Substitutions in a minibinder against a muconolactone isomerase domain

The target was a muconolactone isomerase domain-containing protein from Actinomycetes.

Target sequence: MRKFLAVGHHGPVDPELGLRIADVAVDWISAKLADGTFDCLYSMAGGGRLIVANVADEETLLEMLRAAPDAPREWTLTELFDGIEVIRNYVASMRP

Starting binder sequence: MLEKILKLIEEDDGYNLGQVLYVIAHENPEEKDEILKEIAKEIAKNPELKEKAKKQLKEVIEDQSSEKAREMAKELLELLEEAQ

Modelled complex:
């Protein structure tokens, strides 16, 4: 499994529409958090989503996001690595 | 929902247009096709609105992540193109 940051912006949600899909959105998010697919999901100020996800590859994550209710139109994906591990590997690569 | 859809088209609000299409499909799974036919009839009464709607539905199809919203937008676009 690989880890990705997904960030998607959508701007303000129409309040009536937001209320009507709220339960579907919460159920979807809760399921992904419960099964460990998502480490976290947050709403961003100004309208959008931030997700840290565990998936096989980028395409798998994008297909999963297509099933989400209220999804942003576009996603920026960035692969994540353990920060300490990256630092240690850099230090090792600098040694003769 | 018809009045909201017409307003969203006039205002060029593609994100919320996709959201309302999602809501229609989610809340009315057995009636959604008939609801889209009624929406298409009302849009087609105004040729200028019809052209705006076609443009925005194409954007929803290309840009919206939600598969339900994209499928609804495809169906509505086809209905508007048939109404010609």
């Amino acid at each position: 499994m690989r880890k990705f940051l997904a960030v998607g912006h959508h701007g303000p949600v129409d309040p009536e529409l937001g209320l009507r899909i709220a339960d579907v959105a919460v159920d979807w998010i809760s399921a992904k958090l419960a099964d460990g697919t998502f480490d976290c999901l947050y709403s961003m100020a100004g309208g959008g989503r931030l997700i840290v996800a565990n998936v096989a590859d980028e395409e798998t994550l994008l297909e999963m996001l297509r099933a989400a209710p209220d999804a942003p139109r576009e996603w920026t994906l960035t692969e994540l690595f353990d920060g300490i591990e990256v630092i240690r590997n850099y230090v090792a690569s600098m040694r003769p | 929902m018809l009045e909201k859809i017409l307003k969203l088209i006039e205002e060029d609000d593609g994100y919320n247009l996709g959201q309302v299409l999602y809501v229609i499909a989610h809340e009315n799974p057995e009636e959604k096709d008939e609801i889209l036919k009624e929406i298409a009839k009302e849009i087609a009464k105004n040729p200028e609105l019809k052209e705006k709607a076609k443009k925005q539905l194409k954007e929803v199809i290309e840009d919206q992540s939600s598969e339900k919203a994209r499928e609804m937008a495809k169906e509505l676009l086809e209905l508007l193109e048939e109404a010609q």

Every structure and binding effect described here was predicted by computation, not measured.

Design 1. The Lys4Thr substitution reduced predicted affinity for the target. It replaced a long, positively charged side chain in the binder's first helix with a short, neutral one. Neither sequence had a reliable binding pose, so no contact could explain the difference. The starting binder remained the template, the best design so far.

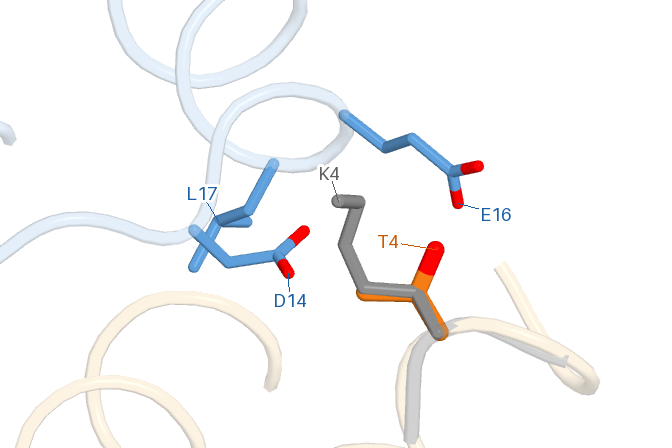
Lys4Thr near target Asp14, Glu16 and Leu17, with the old binder overlaid on the new pose, the old side chain gray, the new one orange and target residues blue. These views use one predicted model apiece and draw its polar contacts as dashes; a bond that most other predictions lack is treated as absent in the text.

Design 2. After Gln64Lys, the binder was predicted to hold the target more loosely than the template did. This loop position exchanged a neutral amide for a positive charge. The pose was still uncertain, leaving the cause unknown, and Gln64 was retained.

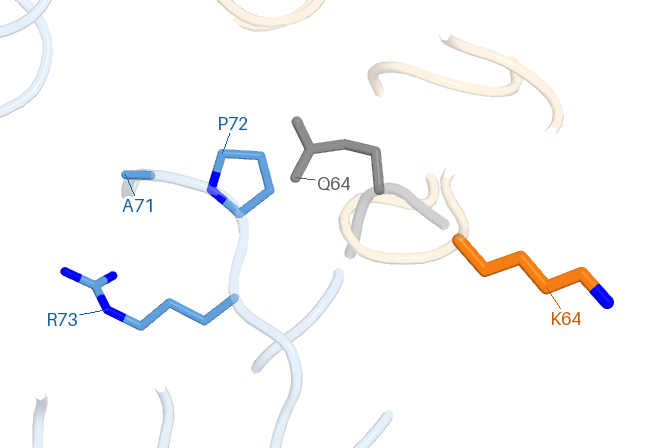
Gln64Lys with target Ala71, Pro72 and Arg73.

Design 3. With Tyr15Phe, the template was outperformed as a predicted binder. A credible pose now emerged, in which Phe15, in the second helix, lay against His10 and Val13 of a target loop. The only chemical difference was the loss of a hydroxyl, suggesting that this site preferred a nonpolar ring. The variant became the template.

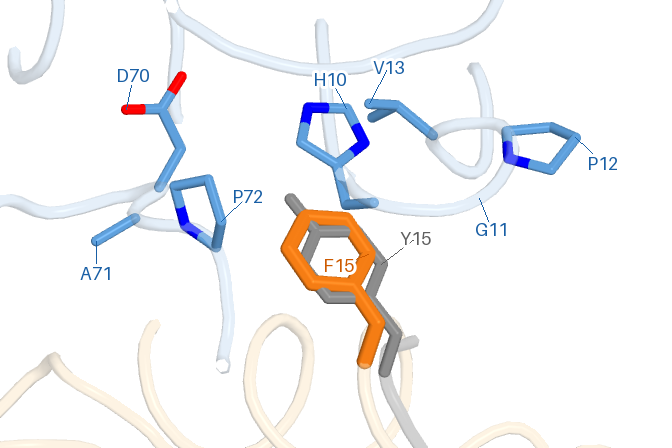
Tyr15Phe beside target His10, Val13 and neighboring loop residues.

Design 4. Predicted binding under Leu8Tyr was improved. Leu8, in the first helix, had made no consistent contact, whereas the longer tyrosine rested against target Asp14 and hydrogen-bonded to it. That bond plausibly outweighed the costs elsewhere: binder Asn16 lost its packing on Asp14, binder Gln19 and Val23 left target Ile21, and binder Glu67 approached the similarly charged target Glu63. Tyr8 was carried forward.

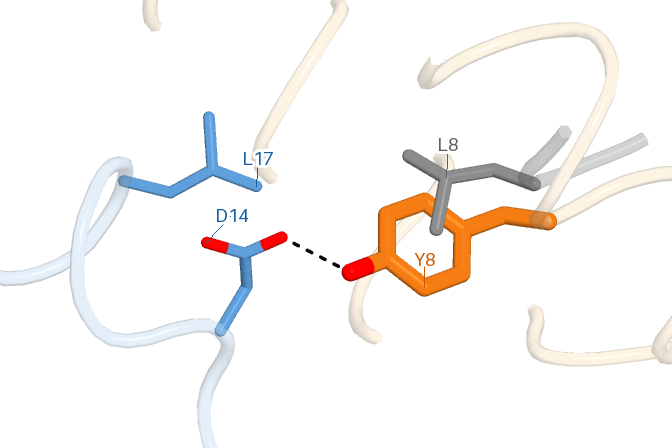
Leu8Tyr with target Asp14 and Leu17.

Design 5. The Tyr22Asn variant was predicted to bind the target much worse. Tyr22, in the second helix, had covered target Ile21 and Pro69, and with asparagine the complex no longer had a dependable pose. A small polar amide was presumably a poor replacement for a broad ring on these nonpolar residues. Tyr22 stayed.

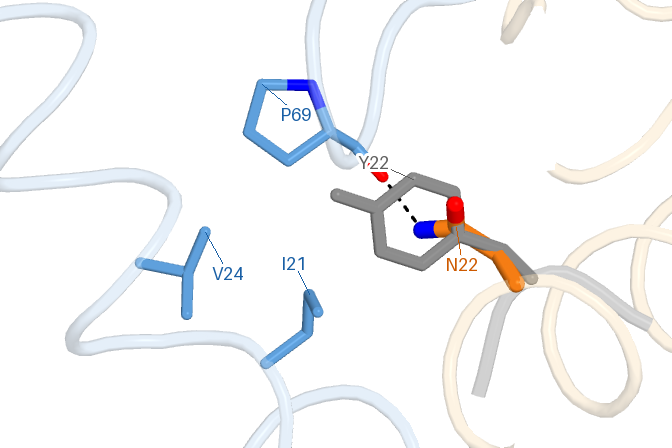
Tyr22Asn with target Ile21, Val24 and Pro69.

Design 6. The Phe15Tyr substitution lowered predicted affinity. The restored tyrosine still met target His10 and Val13 and added a hydrogen bond to the backbone of target Asp70, but lost the contact Phe15 had with target Pro72. Binder Lys4 also left target Leu17. The new bond apparently did not repay the cost of accommodating the hydroxyl, in agreement with design 3, and Phe15 was kept.

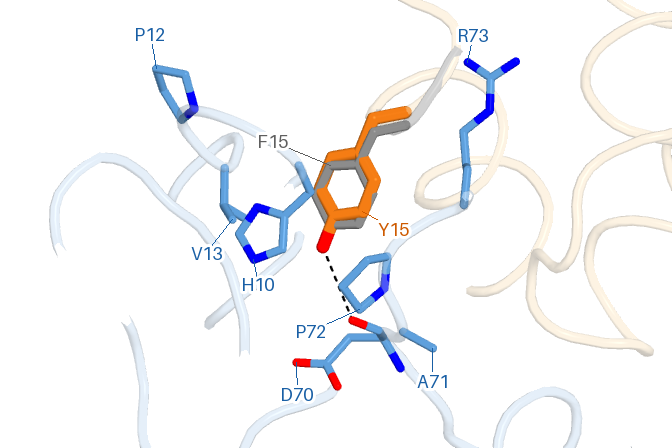
Phe15Tyr among target His10, Val13, Asp70 and Pro72.

Design 7. After Phe15Trp, the modelled hold on the target was far looser than the template's. The indole kept target His10 but traded Val13 and Pro72 for Ala71. Binder Gln19 and Val23 lost target Leu17, and the salt bridge from binder Glu59 to target Arg73 disappeared. The larger ring seemed to fit poorly and unsettle other parts of the interface, and it was not adopted.

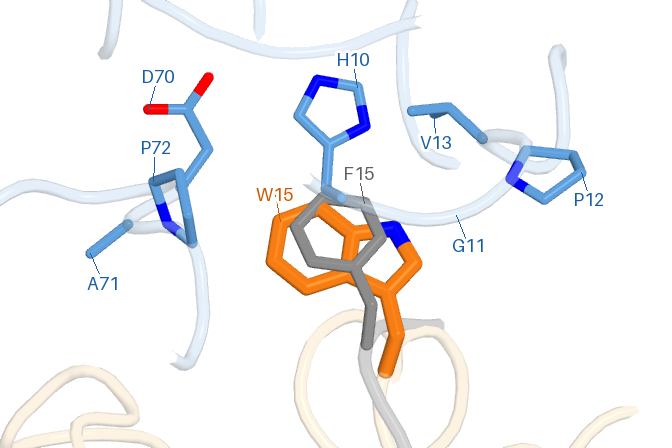
Phe15Trp among target His10, Val13, Ala71 and Pro72.

Design 8. With Glu27Tyr, the template remained by far the better predicted binder. Glu27, in the second helix, had formed a salt bridge with target Arg20. Tyrosine instead leaned on that arginine and hydrogen-bonded to its backbone. Binder Tyr8, Gln19 and Val23 gained packing, while Met1 and Lys4 lost contacts with the target helix. The charge pair was probably worth more than its neutral replacements, and Glu27 was retained.

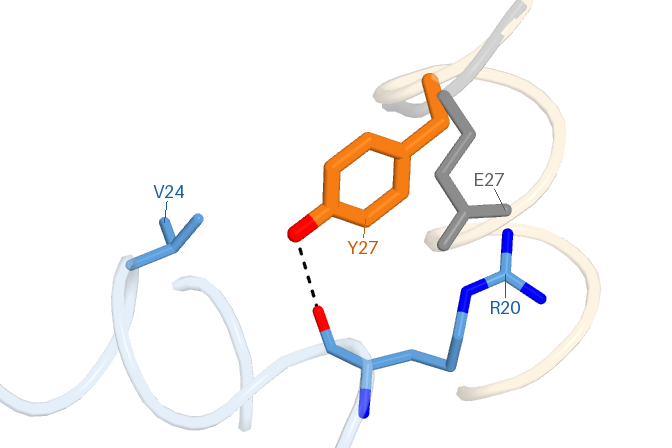
Glu27Tyr with target Arg20 and Val24.

Design 9. Predicted binding under Tyr22Phe was essentially preserved. Phenylalanine covered target Ile21 and Pro69 just as tyrosine had. Together with design 5, this implied that the ring mattered here and the hydroxyl was dispensable. With no clear gain, the template kept Tyr22.

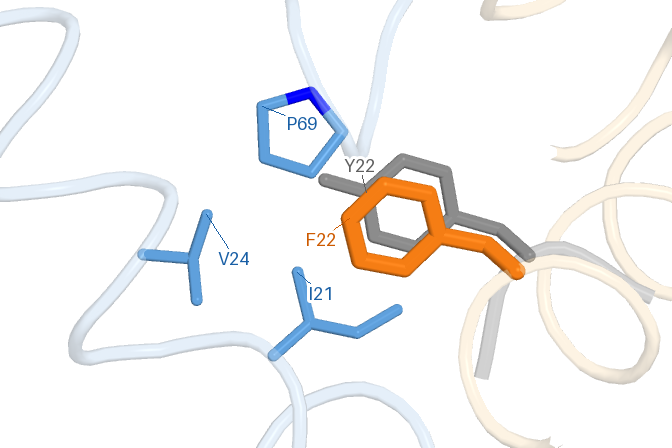
Tyr22Phe with target Ile21, Val24 and Pro69.

Design 10. The Gln19Val variant was predicted to bind the target better. Gln19, in the second helix, had touched target Leu17 and Asp70; valine kept both and added Ile21. A compact hydrocarbon side chain likely suited the leucine and isoleucine better than an amide did. Elsewhere, binder Tyr8 replaced Lys4 and Val23 on Leu17, Asn16 regained its packing on target Asp14, and Gln64 gained a hydrogen bond to the backbone of target Leu62. Val19 entered the template.

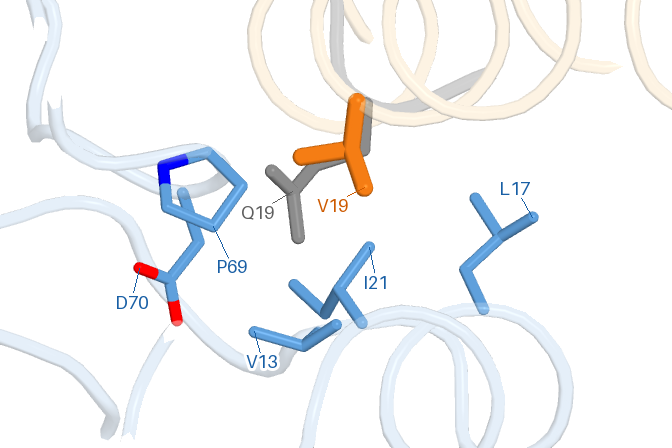
Gln19Val with target Leu17, Ile21 and Asp70.

Design 11. The Lys4Leu substitution reduced predicted affinity for the target. Lys4 had formed salt bridges with target Asp14 and Glu16, whereas leucine merely rested against Glu16. Binder Lys7 picked up a bridge to Asp14, and binder Met1 lost target Leu17. As threonine had also fared worse, this acidic patch appeared to favor a positive charge at position 4. The lysine stayed.

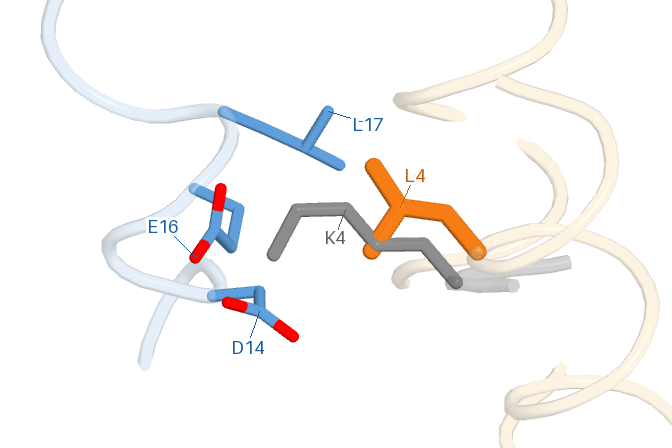
Lys4Leu with target Asp14, Glu16 and Leu17.

Design 12. After Gln64Trp, the binder was expected to hold the target much more loosely than the template did. Gln64 had nestled against target Leu62, Arg66, Arg73 and Trp75, hydrogen-bonding to Arg66 and the Leu62 backbone, while its own backbone paired with that of Arg73. Tryptophan kept only the packing on Arg66, and binder Met1 lost its contacts. A slender, neutral amide that both donates and accepts hydrogen bonds seemed to suit this site, which could also account for the lysine result. Gln64 was kept.

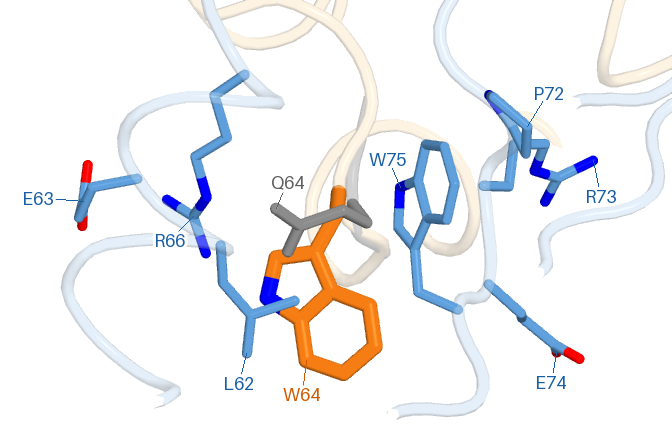
Gln64Trp among target Leu62, Arg66, Arg73 and Trp75.

Design 13. With Ser66Gly, the template was still the better predicted binder. This loop serine had only grazed target Arg66, Ala68 and Pro69, and glycine grazed the first two. Nearby, however, binder Gln64 lost its bond to the Leu62 backbone and its packing on Arg73. Glycine may have loosened the loop that presented Gln64. Ser66 was retained.

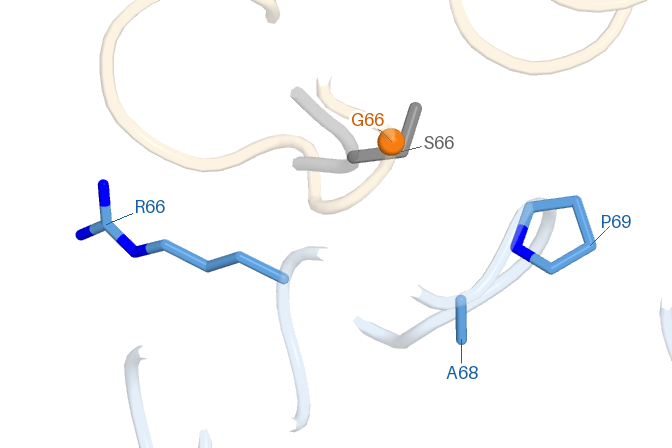
Ser66Gly with target Arg66, Ala68 and Pro69.

Design 14. Predicted binding under Phe15His was impaired. In this template Phe15 touched target His10, Val13 and Asp70; the smaller, more polar imidazole lost Val13. Binder Gln64 also lost contact with target Leu62. Having outperformed tyrosine, tryptophan and histidine, phenylalanine appeared to offer the best balance of size and hydrophobicity among these rings, and it stayed.

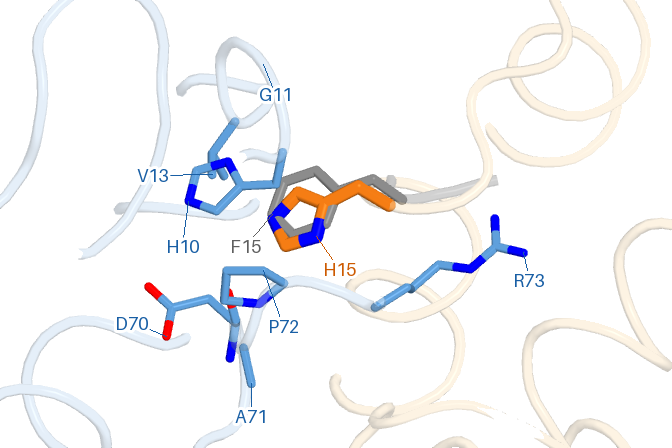
Phe15His among target His10, Val13 and Asp70.

Design 15. The variant combining Ile5Val and Glu59Gly was predicted to bind the target better. Position 5, in the first helix, made no lasting contact with either side chain. Position 59, in the fourth helix, gave up its salt bridge and merely brushed target Arg73. Binder Lys4 gained packing on target Asp14 and Leu17, while binder Tyr8, Asn16 and Gln64 each lost an interaction. These contacts did not clearly explain the gain, and neither substitution was tested alone. Both were carried forward.

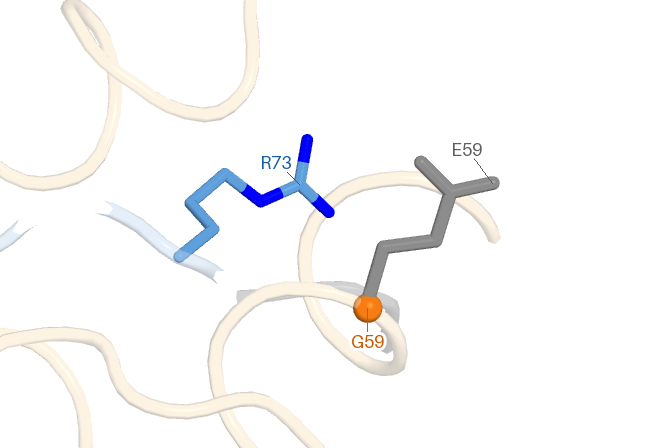
Glu59Gly with target Arg73.

Design 16. The Val20Ala substitution lowered predicted affinity. Both side chains, in the second helix, touched target Leu17, but alanine offered less nonpolar surface, a likely reason for the decline. Binder Tyr8 and Asn16 gained packing around target Asp14 and Leu17, while Lys4 lost its packing there and Met1 left target Arg20. Val20 was retained.

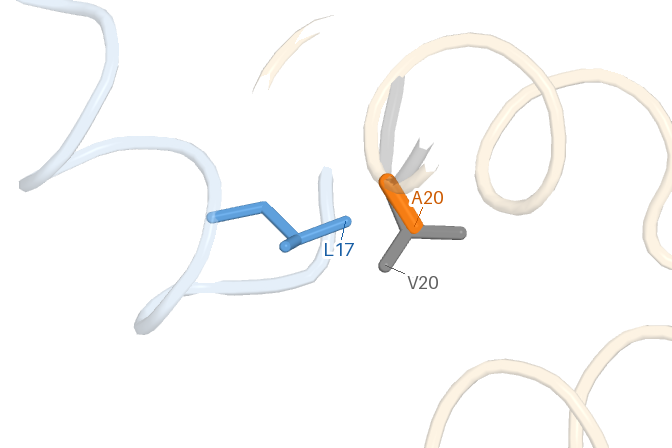
Val20Ala with target Leu17.

Design 17. After Glu10Lys, the binder was predicted to hold the target about as tightly as the template did. Neither residue at this first-helix position made regular contact with the target, which probably explained why reversing the charge mattered so little. The template was unchanged.

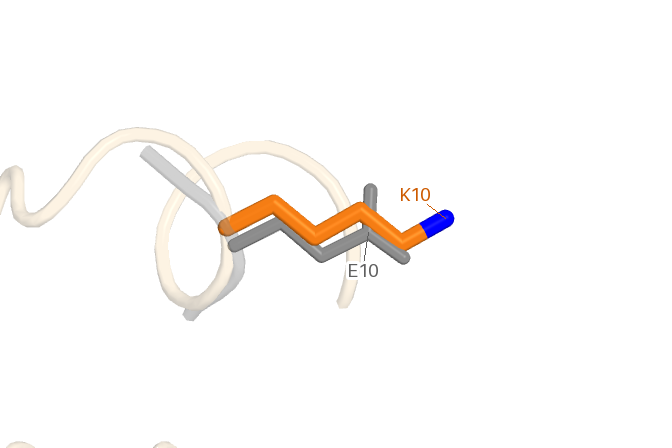
Glu10Lys, with no target residue near enough to be drawn.

The best design overall was design 15, carrying Ile5Val, Leu8Tyr, Tyr15Phe, Gln19Val and Glu59Gly. It was predicted to bind far better than the starting sequence, with a confidently modelled interface.

Final binder sequence: MLEKVLKYIEEDDGFNLGVVLYVIAHENPEEKDEILKEIAKEIAKNPELKEKAKKQLKGVIEDQSSEKAREMAKELLELLEEAQ

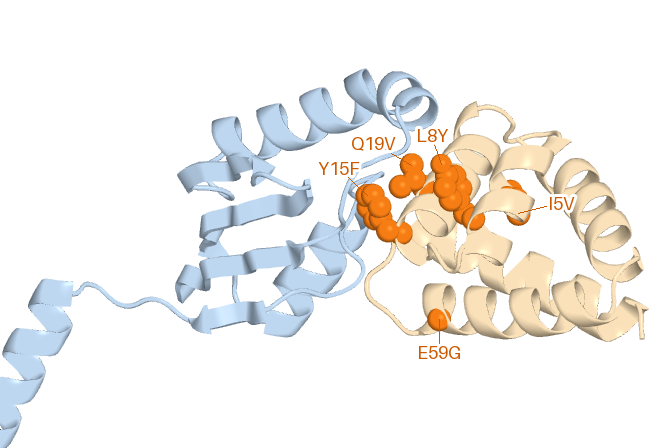
The final complex, with the target pale blue, the binder pale orange and side chains differing from the start as orange spheres.

For this target, the predictions favored a nonpolar core on the binder's second helix: phenylalanine at position 15 against target His10 and Val13, valines at 19 and 20 against target Leu17, with the former also reaching Ile21, and tyrosine or phenylalanine at 22 over target Ile21 and Pro69. Around that core they favored complementary polar groups: lysine at 4 for target Asp14 and Glu16, tyrosine at 8 for Asp14, and glutamate at 27 for target Arg20. In the binder loop they favored glutamine at 64, among target Leu62, Arg66, Arg73 and Trp75, with serine at 66. Binder Asp63 and Glu67 also formed salt bridges with target Arg73 and Arg66, respectively, but were never varied.

The predictions disfavored larger or more polar rings at 15, a small polar residue at 22, a smaller side chain at 20, tryptophan or lysine at 64, and glycine at 66. They also disfavored removing the charge at 4 or 27, although the salt bridge at 59 could be given up, at least alongside Ile5Val.